Researcher: The target is an ATP-cone domain-containing protein from the Microgenomates group: MDLQVQKKDGTLQPFDRSKISAGVMRSGAGIEEAENVTGQVETWAQGAAQNGVVGATELRAKVLEVLKTVNPTAGTAFESYQKPVVEPVEPESQPQV

The starting antibody Fv, with each chain numbered sequentially, is: VH: QVQLVQSGAEVKKPGASVKVSCKASGYTFTSYAIHWVRQAPGQGLEWMGYIEPKSGETKYAQNFQDRVTMTRDTSISTAYMELSRLRSDDTAVYYCARSFLIGDSYFIIVYWGQGTTVTVSS VL: DIVMSQSPSSLSASVGDRVTITCKSSQSKEQLELLGRLVAWYQQKPGKSPKLLIYWGDRLQSGVPDRFSGSGSGTDFTLTISSLQPEDFATYYCQQLSSPATFGQGTKLEIK

Co-folded model of the target and the binder:
Amino acid sequence: MDLQVQKKDGTLQPFDRSKISAGVMRSGAGIEEAENVTGQVETWAQGAAQNGVVGATELRAKVLEVLKTVNPTAGTAFESYQKPVVEPVEPESQPQV
Amino acid sequence: QVQLVQSGAEVKKPGASVKVSCKASGYTFTSYAIHWVRQAPGQGLEWMGYIEPKSGETKYAQNFQDRVTMTRDTSISTAYMELSRLRSDDTAVYYCARSFLIGDSYFIIVYWGQGTTVTVSS
Amino acid sequence: DIVMSQSPSSLSASVGDRVTITCKSSQSKEQLELLGRLVAWYQQKPGKSPKLLIYWGDRLQSGVPDRFSGSGSGTDFTLTISSLQPEDFATYYCQQLSSPATFGQGTKLEIK
Repeated sequence: MDLQVQKKDGTLQPFDRSKISAGVMRSGAGIEEAENVTGQVETWAQGAAQNGVVGATELRAKVLEVLKTVNPTAGTAFESYQKPVVEPVEPESQPQV
Repeated sequence: QVQLVQSGAEVKKPGASVKVSCKASGYTFTSYAIHWVRQAPGQGLEWMGYIEPKSGETKYAQNFQDRVTMTRDTSISTAYMELSRLRSDDTAVYYCARSFLIGDSYFIIVYWGQGTTVTVSS
Repeated sequence: DIVMSQSPSSLSASVGDRVTITCKSSQSKEQLELLGRLVAWYQQKPGKSPKLLIYWGDRLQSGVPDRFSGSGSGTDFTLTISSLQPEDFATYYCQQLSSPATFGQGTKLEIK
């Protein structure tokens, strides 16, 4: 399935498990937790997509929801994370995962 | 529990080919790359390449690119590595391993098969 | 290509010692959100597969004792065992987390 993520500026990017995993692990989750979160989020995104598209804001919210359940400390860190200055602010490629 | 089970030891003559299998269980096979890494006797670990099981896409280490073929059969959750035109210095233990992709091209190699000994002797 | 140089190639130590193994990359490859964390460490005992110990420079893999730790950034990385145990005598490898994956040549840790 060719799932797409619609960014705030309206552009589409492919759904990318590795970006979710990187953001979750940057927030302190371990490998198994990141696999768990990414898998649950991907399953949800497949069901929530409309015409194969899920919004980036909704995707980030779902990542946070699942992560807080799996690893509350990592969830708090993920919620407060801001992208480093050198990365583009817009258009966002993924929620801050 | 993630498990990678490899085919048994092989003894080959120079010039032959060997095909090693790696059967995965305990996870969704198509969600993670399978890497192949070998280790000659008394030597370190040498990365050979990976396959993405969903697409079948491969990347090979440059010094193996003309002799290695990596394939998979998603119906039985099995990856394969075939090395052709074998030489005595291909004698090694060959490992399959499952990775976890982070970002565009960064792999954590997490779970390893038990290894398959391939001996190449005249 | 990136070369990962480990030192020392072998090391003799006693149970209870603090042990440090270093690994140097010939170049830095960094993504901003992964800043200096592109190294993993593996333990391998004779006749066994490698076992992941440390990933992302300093993260402990599940089930690994907390006497193991990783540190470093840029091109210089360190694995430390704070109080060596009998089961820690093994060969240790660093690996840069990139494609192609590049392993150090190994450090054999032996009982003194």

Modeller: All structures and effects here are computed predictions, and none has been tested experimentally.

Researcher: What does heavy F100L, in CDR-H3, do?

Modeller: Predicted affinity increases, and this mutant becomes the running best. The phenylalanine lies across target S21, M25, I31, A34 and E35, whereas leucine touches only M25. Fewer contacts don't explain a gain, though the ring may fit awkwardly against these helices.

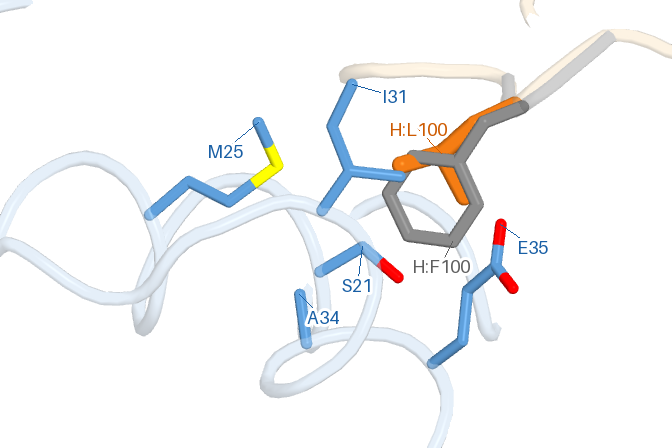
Heavy F100L beside target S21, M25, I31, A34 and E35, with the old side chain gray, the new one orange and target residues blue. Here and below, any dashes link polar atoms that lie close in one sampled model; the text counts only contacts that most of the models share.

Researcher: And adding heavy I102V, in the same loop?

Modeller: It is computed to be favorable and is kept. Valine reaches target A22 and M25 just as isoleucine does, so the extra carbon seems unnecessary. Heavy L100 also gains contact with target E35.

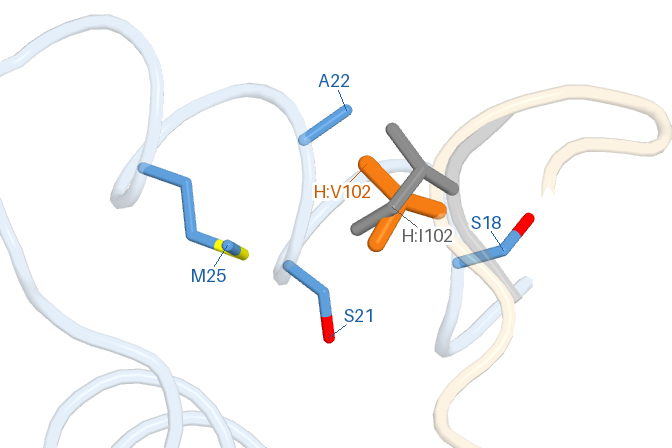
Heavy I102V with target S18, S21, A22 and M25.

Researcher: What about heavy Y32F/D104P, in CDR-H1 and CDR-H3?

Modeller: Predicted affinity decreases sharply, so both are dropped. Heavy F32 still touches target E35 but lacks the hydroxyl that bonds to R17. The proline meets target D16, where aspartate had no steady partner. The binder shifts, and heavy G103 loses its backbone-to-backbone hydrogen bond with target S18. Either substitution could be responsible.

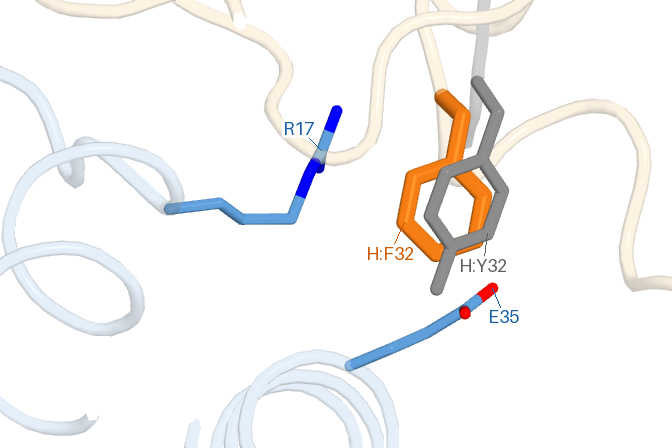
Heavy Y32F with target R17 and E35.

Researcher: How does heavy R98P/light R59H, in CDR-H3 and CDR-L2, fare?

Modeller: It is a far poorer predicted binder and is discarded. In the running best, heavy R98 forms a salt bridge with target E35, and light R59 hydrogen-bonds to the backbone of target M25 and A29. The mutant cannot be placed reliably, but proline lacks arginine's charge and histidine lacks its reach.

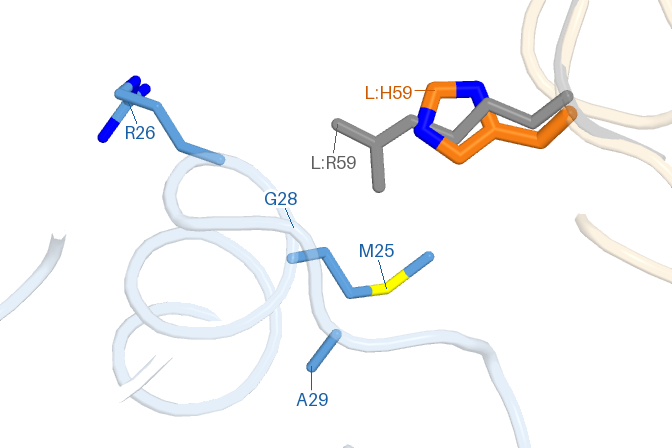
Light R59H, laid onto the earlier design's pose, with target M25, R26, G28 and A29.

Researcher: What happens with heavy V102W?

Modeller: It is computed to be strongly unfavorable, so valine stays. Tryptophan gives up valine's packing against target A22 and M25 and only grazes S18. The binder moves, and heavy G103 loses its hydrogen bonds to target S18, suggesting that the ring is too bulky here.

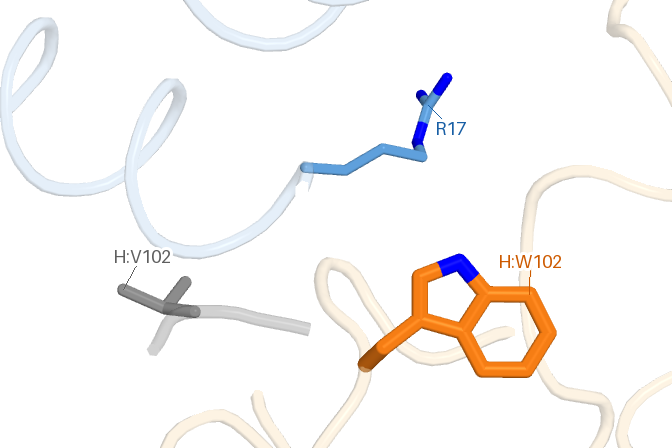
Heavy V102W near target R17, with the old binder laid onto the new pose.

Researcher: And heavy G103A/light Y55F, in CDR-H3 and the framework?

Modeller: Predicted affinity is about unchanged, and neither is kept. Alanine retains the backbone-to-backbone bond with target S18 but loses glycine's other bond to it. Light F55 still rests against target M25 and I31, without tyrosine's bond to the I31 backbone. These losses, and a shift in pose, appear tolerable.

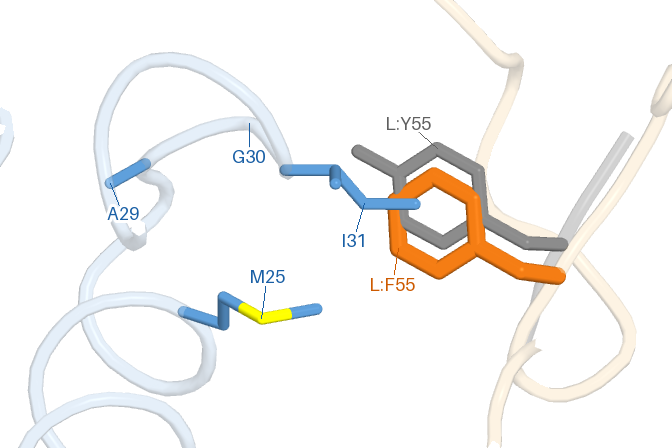
Light Y55F with target M25, A29, G30 and I31.

Researcher: What about heavy S31N, in CDR-H1?

Modeller: It is computed to be neutral, so serine stays. Both small polar side chains lie against target R17, and the amide adds no new interaction.

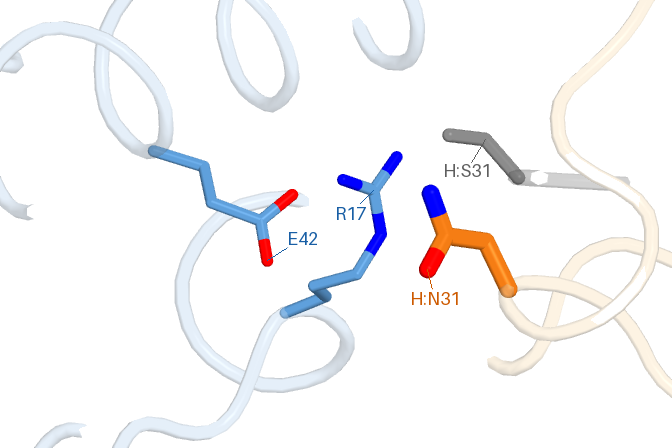
Heavy S31N with target R17 and E42.

Researcher: How about heavy I108F/light S62Y, in CDR-H3 and CDR-L2?

Modeller: This mutant is a poorer predicted binder and is set aside. Heavy F108 keeps isoleucine's contact with target I31 and adds M25, while light residue 62 only brushes target E32 in either form. The added packing doesn't explain the decline, though either ring might crowd its neighbors.

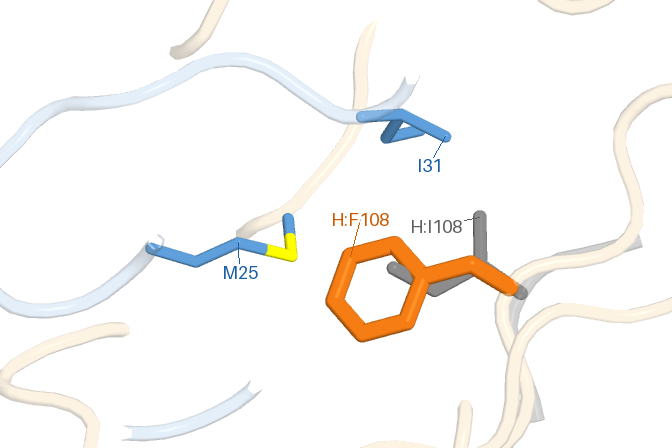
Heavy I108F with target M25 and I31.

Researcher: What does heavy R98Y do?

Modeller: Predicted affinity decreases greatly, and arginine stays. Tyrosine loses the salt bridge to target E35 and finds no steady partner, while heavy V102 slips off target M25. This single substitution suggests that the charge pair is an anchor.

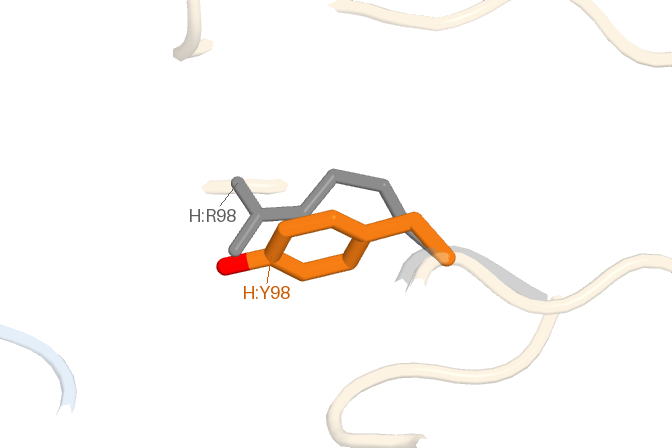
Heavy R98Y, with the old binder laid onto the new pose and no target residue close enough to draw.

Researcher: And heavy L101S/light Q61R, in CDR-H3 and CDR-L2?

Modeller: The pair is computed to be highly unfavorable and is dropped. Light R61 turns a hydrogen bond with target E32 into a salt bridge, but heavy S101 hardly reaches target S18, where leucine rested. As the binder shifts, heavy V102 leaves target A22 and heavy G103 loses its bonds to target S18. The loop's disruption probably outweighs the new bridge.

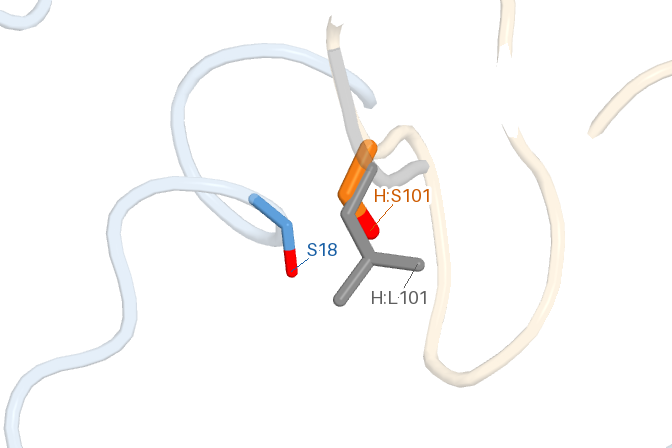
Heavy L101S near target S18, with the old binder laid onto the new pose.

Researcher: What about heavy L101K/light E33R, the latter in CDR-L1?

Modeller: It is a better predicted binder and becomes the running best. Lysine's long side chain preserves leucine's packing against target S18, and heavy L100 gains target I31, although heavy D104 now sits near the similarly negative target D16. Light residue 33 has no steady contact before or after. Added positive charge may suit this acidic target, but neither substitution can be credited alone.

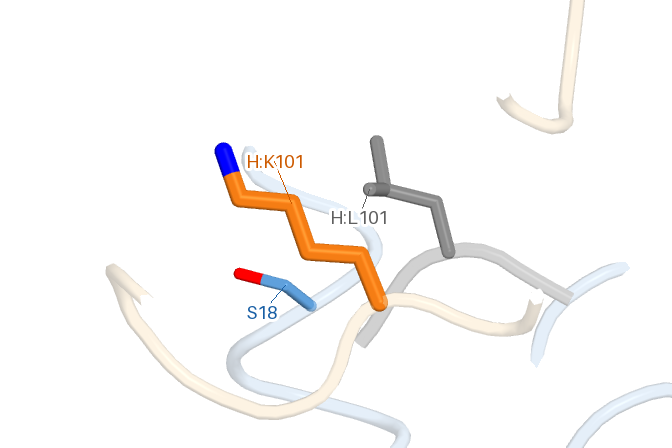
Heavy L101K with target S18.

Researcher: How does heavy Y32F fare by itself?

Modeller: Predicted affinity holds about level, and tyrosine stays. Phenylalanine keeps the contact with target E35 and loses the hydrogen bond to R17, which therefore seems dispensable. That casts suspicion on heavy D104P in the earlier pair, though the background has since changed.

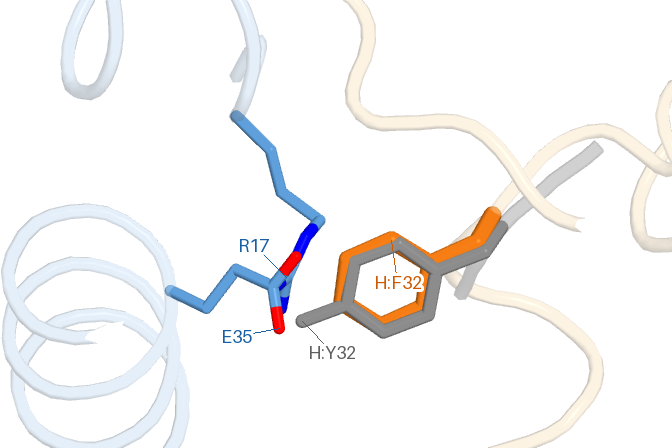
Heavy Y32F beside target R17 and E35.

Researcher: And the reversion, heavy L100F?

Modeller: It is computed to be unfavorable, so leucine remains. Leucine here touches target I31 and E35, and the ring adds S21, M25 and A34. The smaller residue is preferred in both backgrounds, so fit seems to matter more than breadth of contact.

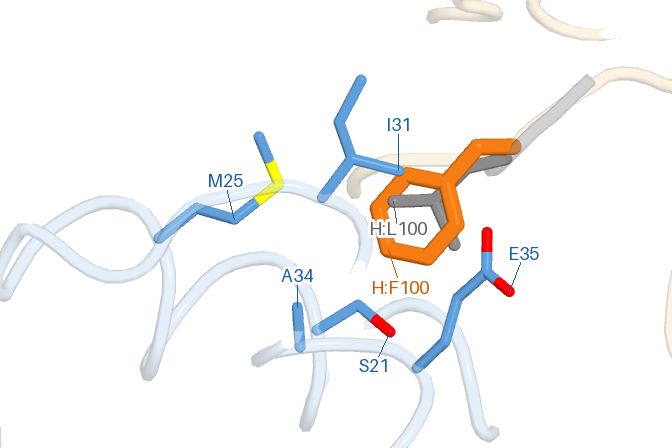
Heavy L100F with target S21, M25, I31, A34 and E35.

Researcher: What does heavy S31N do on this running best?

Modeller: It is again a comparable predicted binder and isn't kept. Asparagine simply takes over serine's contact with target R17.

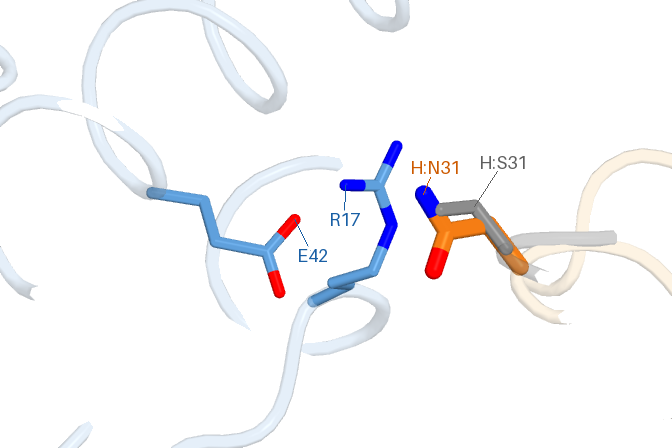
Heavy S31N beside target R17 and E42.

Researcher: How about light Q31H, in CDR-L1?

Modeller: Predicted affinity barely moves, so glutamine stays. Histidine reaches target E90, where glutamine had no lasting contact, and heavy Y111 gains a hydrogen bond to target E32. These additions bring no evident benefit.

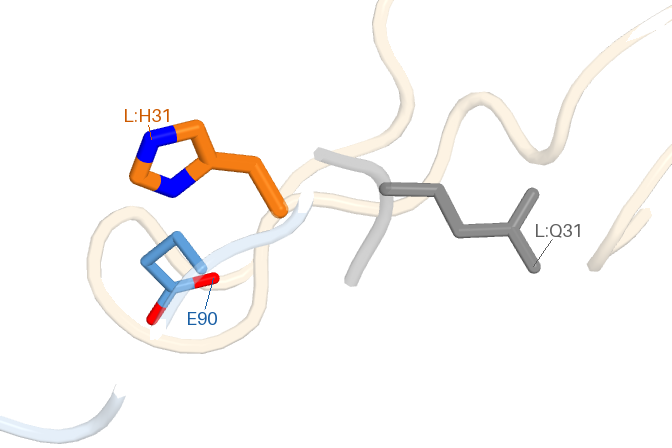
Light Q31H near target E90, with the old binder laid onto the new pose.

Researcher: And heavy K101G/light Y55F?

Modeller: Predicted affinity decreases steeply, and both are dropped. Light F55 keeps tyrosine's packing against target M25 and I31, but glycine loses most of lysine's contact with target S18. The binder shifts, separating heavy V102 from target A22 and breaking the bonds between heavy G103 and target S18. Glycine is the likelier cause, since light Y55F was tolerated in another pair and the mutant carrying heavy L101S lost the same contacts.

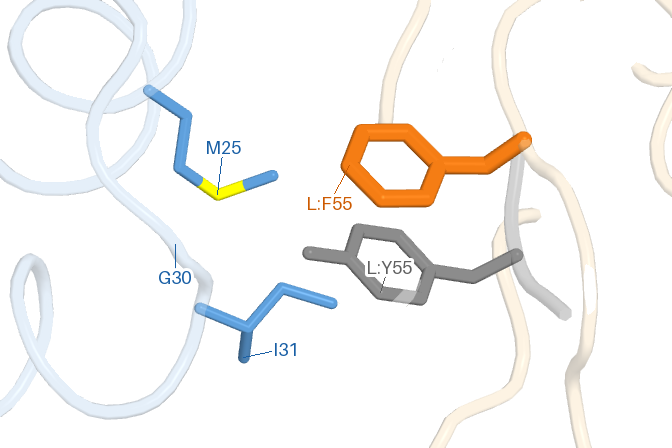
Light Y55F with target M25, G30 and I31.

Researcher: Which design is best overall?

Modeller: The one carrying heavy F100L/L101K/I102V and light E33R, a far better predicted binder than the start, with a confidently modelled interface: VH: QVQLVQSGAEVKKPGASVKVSCKASGYTFTSYAIHWVRQAPGQGLEWMGYIEPKSGETKYAQNFQDRVTMTRDTSISTAYMELSRLRSDDTAVYYCARSLKVGDSYFIIVYWGQGTTVTVSS VL: DIVMSQSPSSLSASVGDRVTITCKSSQSKEQLRLLGRLVAWYQQKPGKSPKLLIYWGDRLQSGVPDRFSGSGSGTDFTLTISSLQPEDFATYYCQQLSSPATFGQGTKLEIK

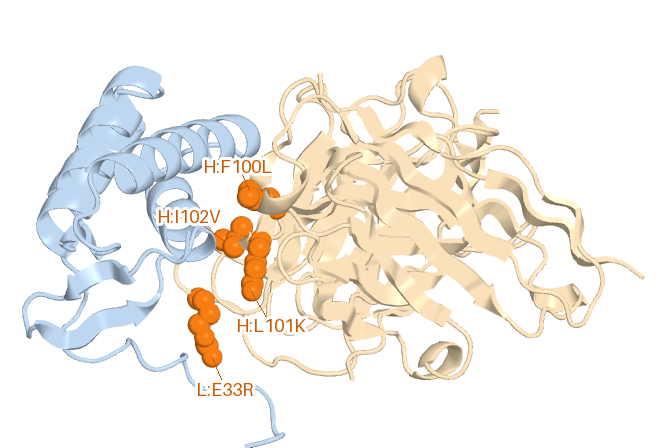
The final complex, with the target pale blue, the binder pale orange and side chains that differ from the start as orange spheres.

Researcher: So what does this target want from a binder?

Modeller: The predictions favor a CDR-H3 held at two points: heavy R98 paired with target E35, and the heavy G103 backbone bonded to target S18. Between them, they favor leucine over phenylalanine at heavy 100, a long side chain such as lysine at heavy 101, and compact valine at heavy 102 against target A22 and M25.

Around target M25 and I31, the best design keeps aliphatic heavy I108 and V110 and aromatic light Y55 and W56. Light R59 bonds to the target backbone, and light L34 and L35 lie against target R26, though no mutant isolates any of these surrounding residues. Heavy 31 and 32 tolerate conservative substitutions.

The predictions argue against removing heavy R98 or putting large rings at heavy 100 or 102. Less certainly, because the evidence comes from paired substitutions, they disfavor very small residues at heavy 101 and proline at heavy 104.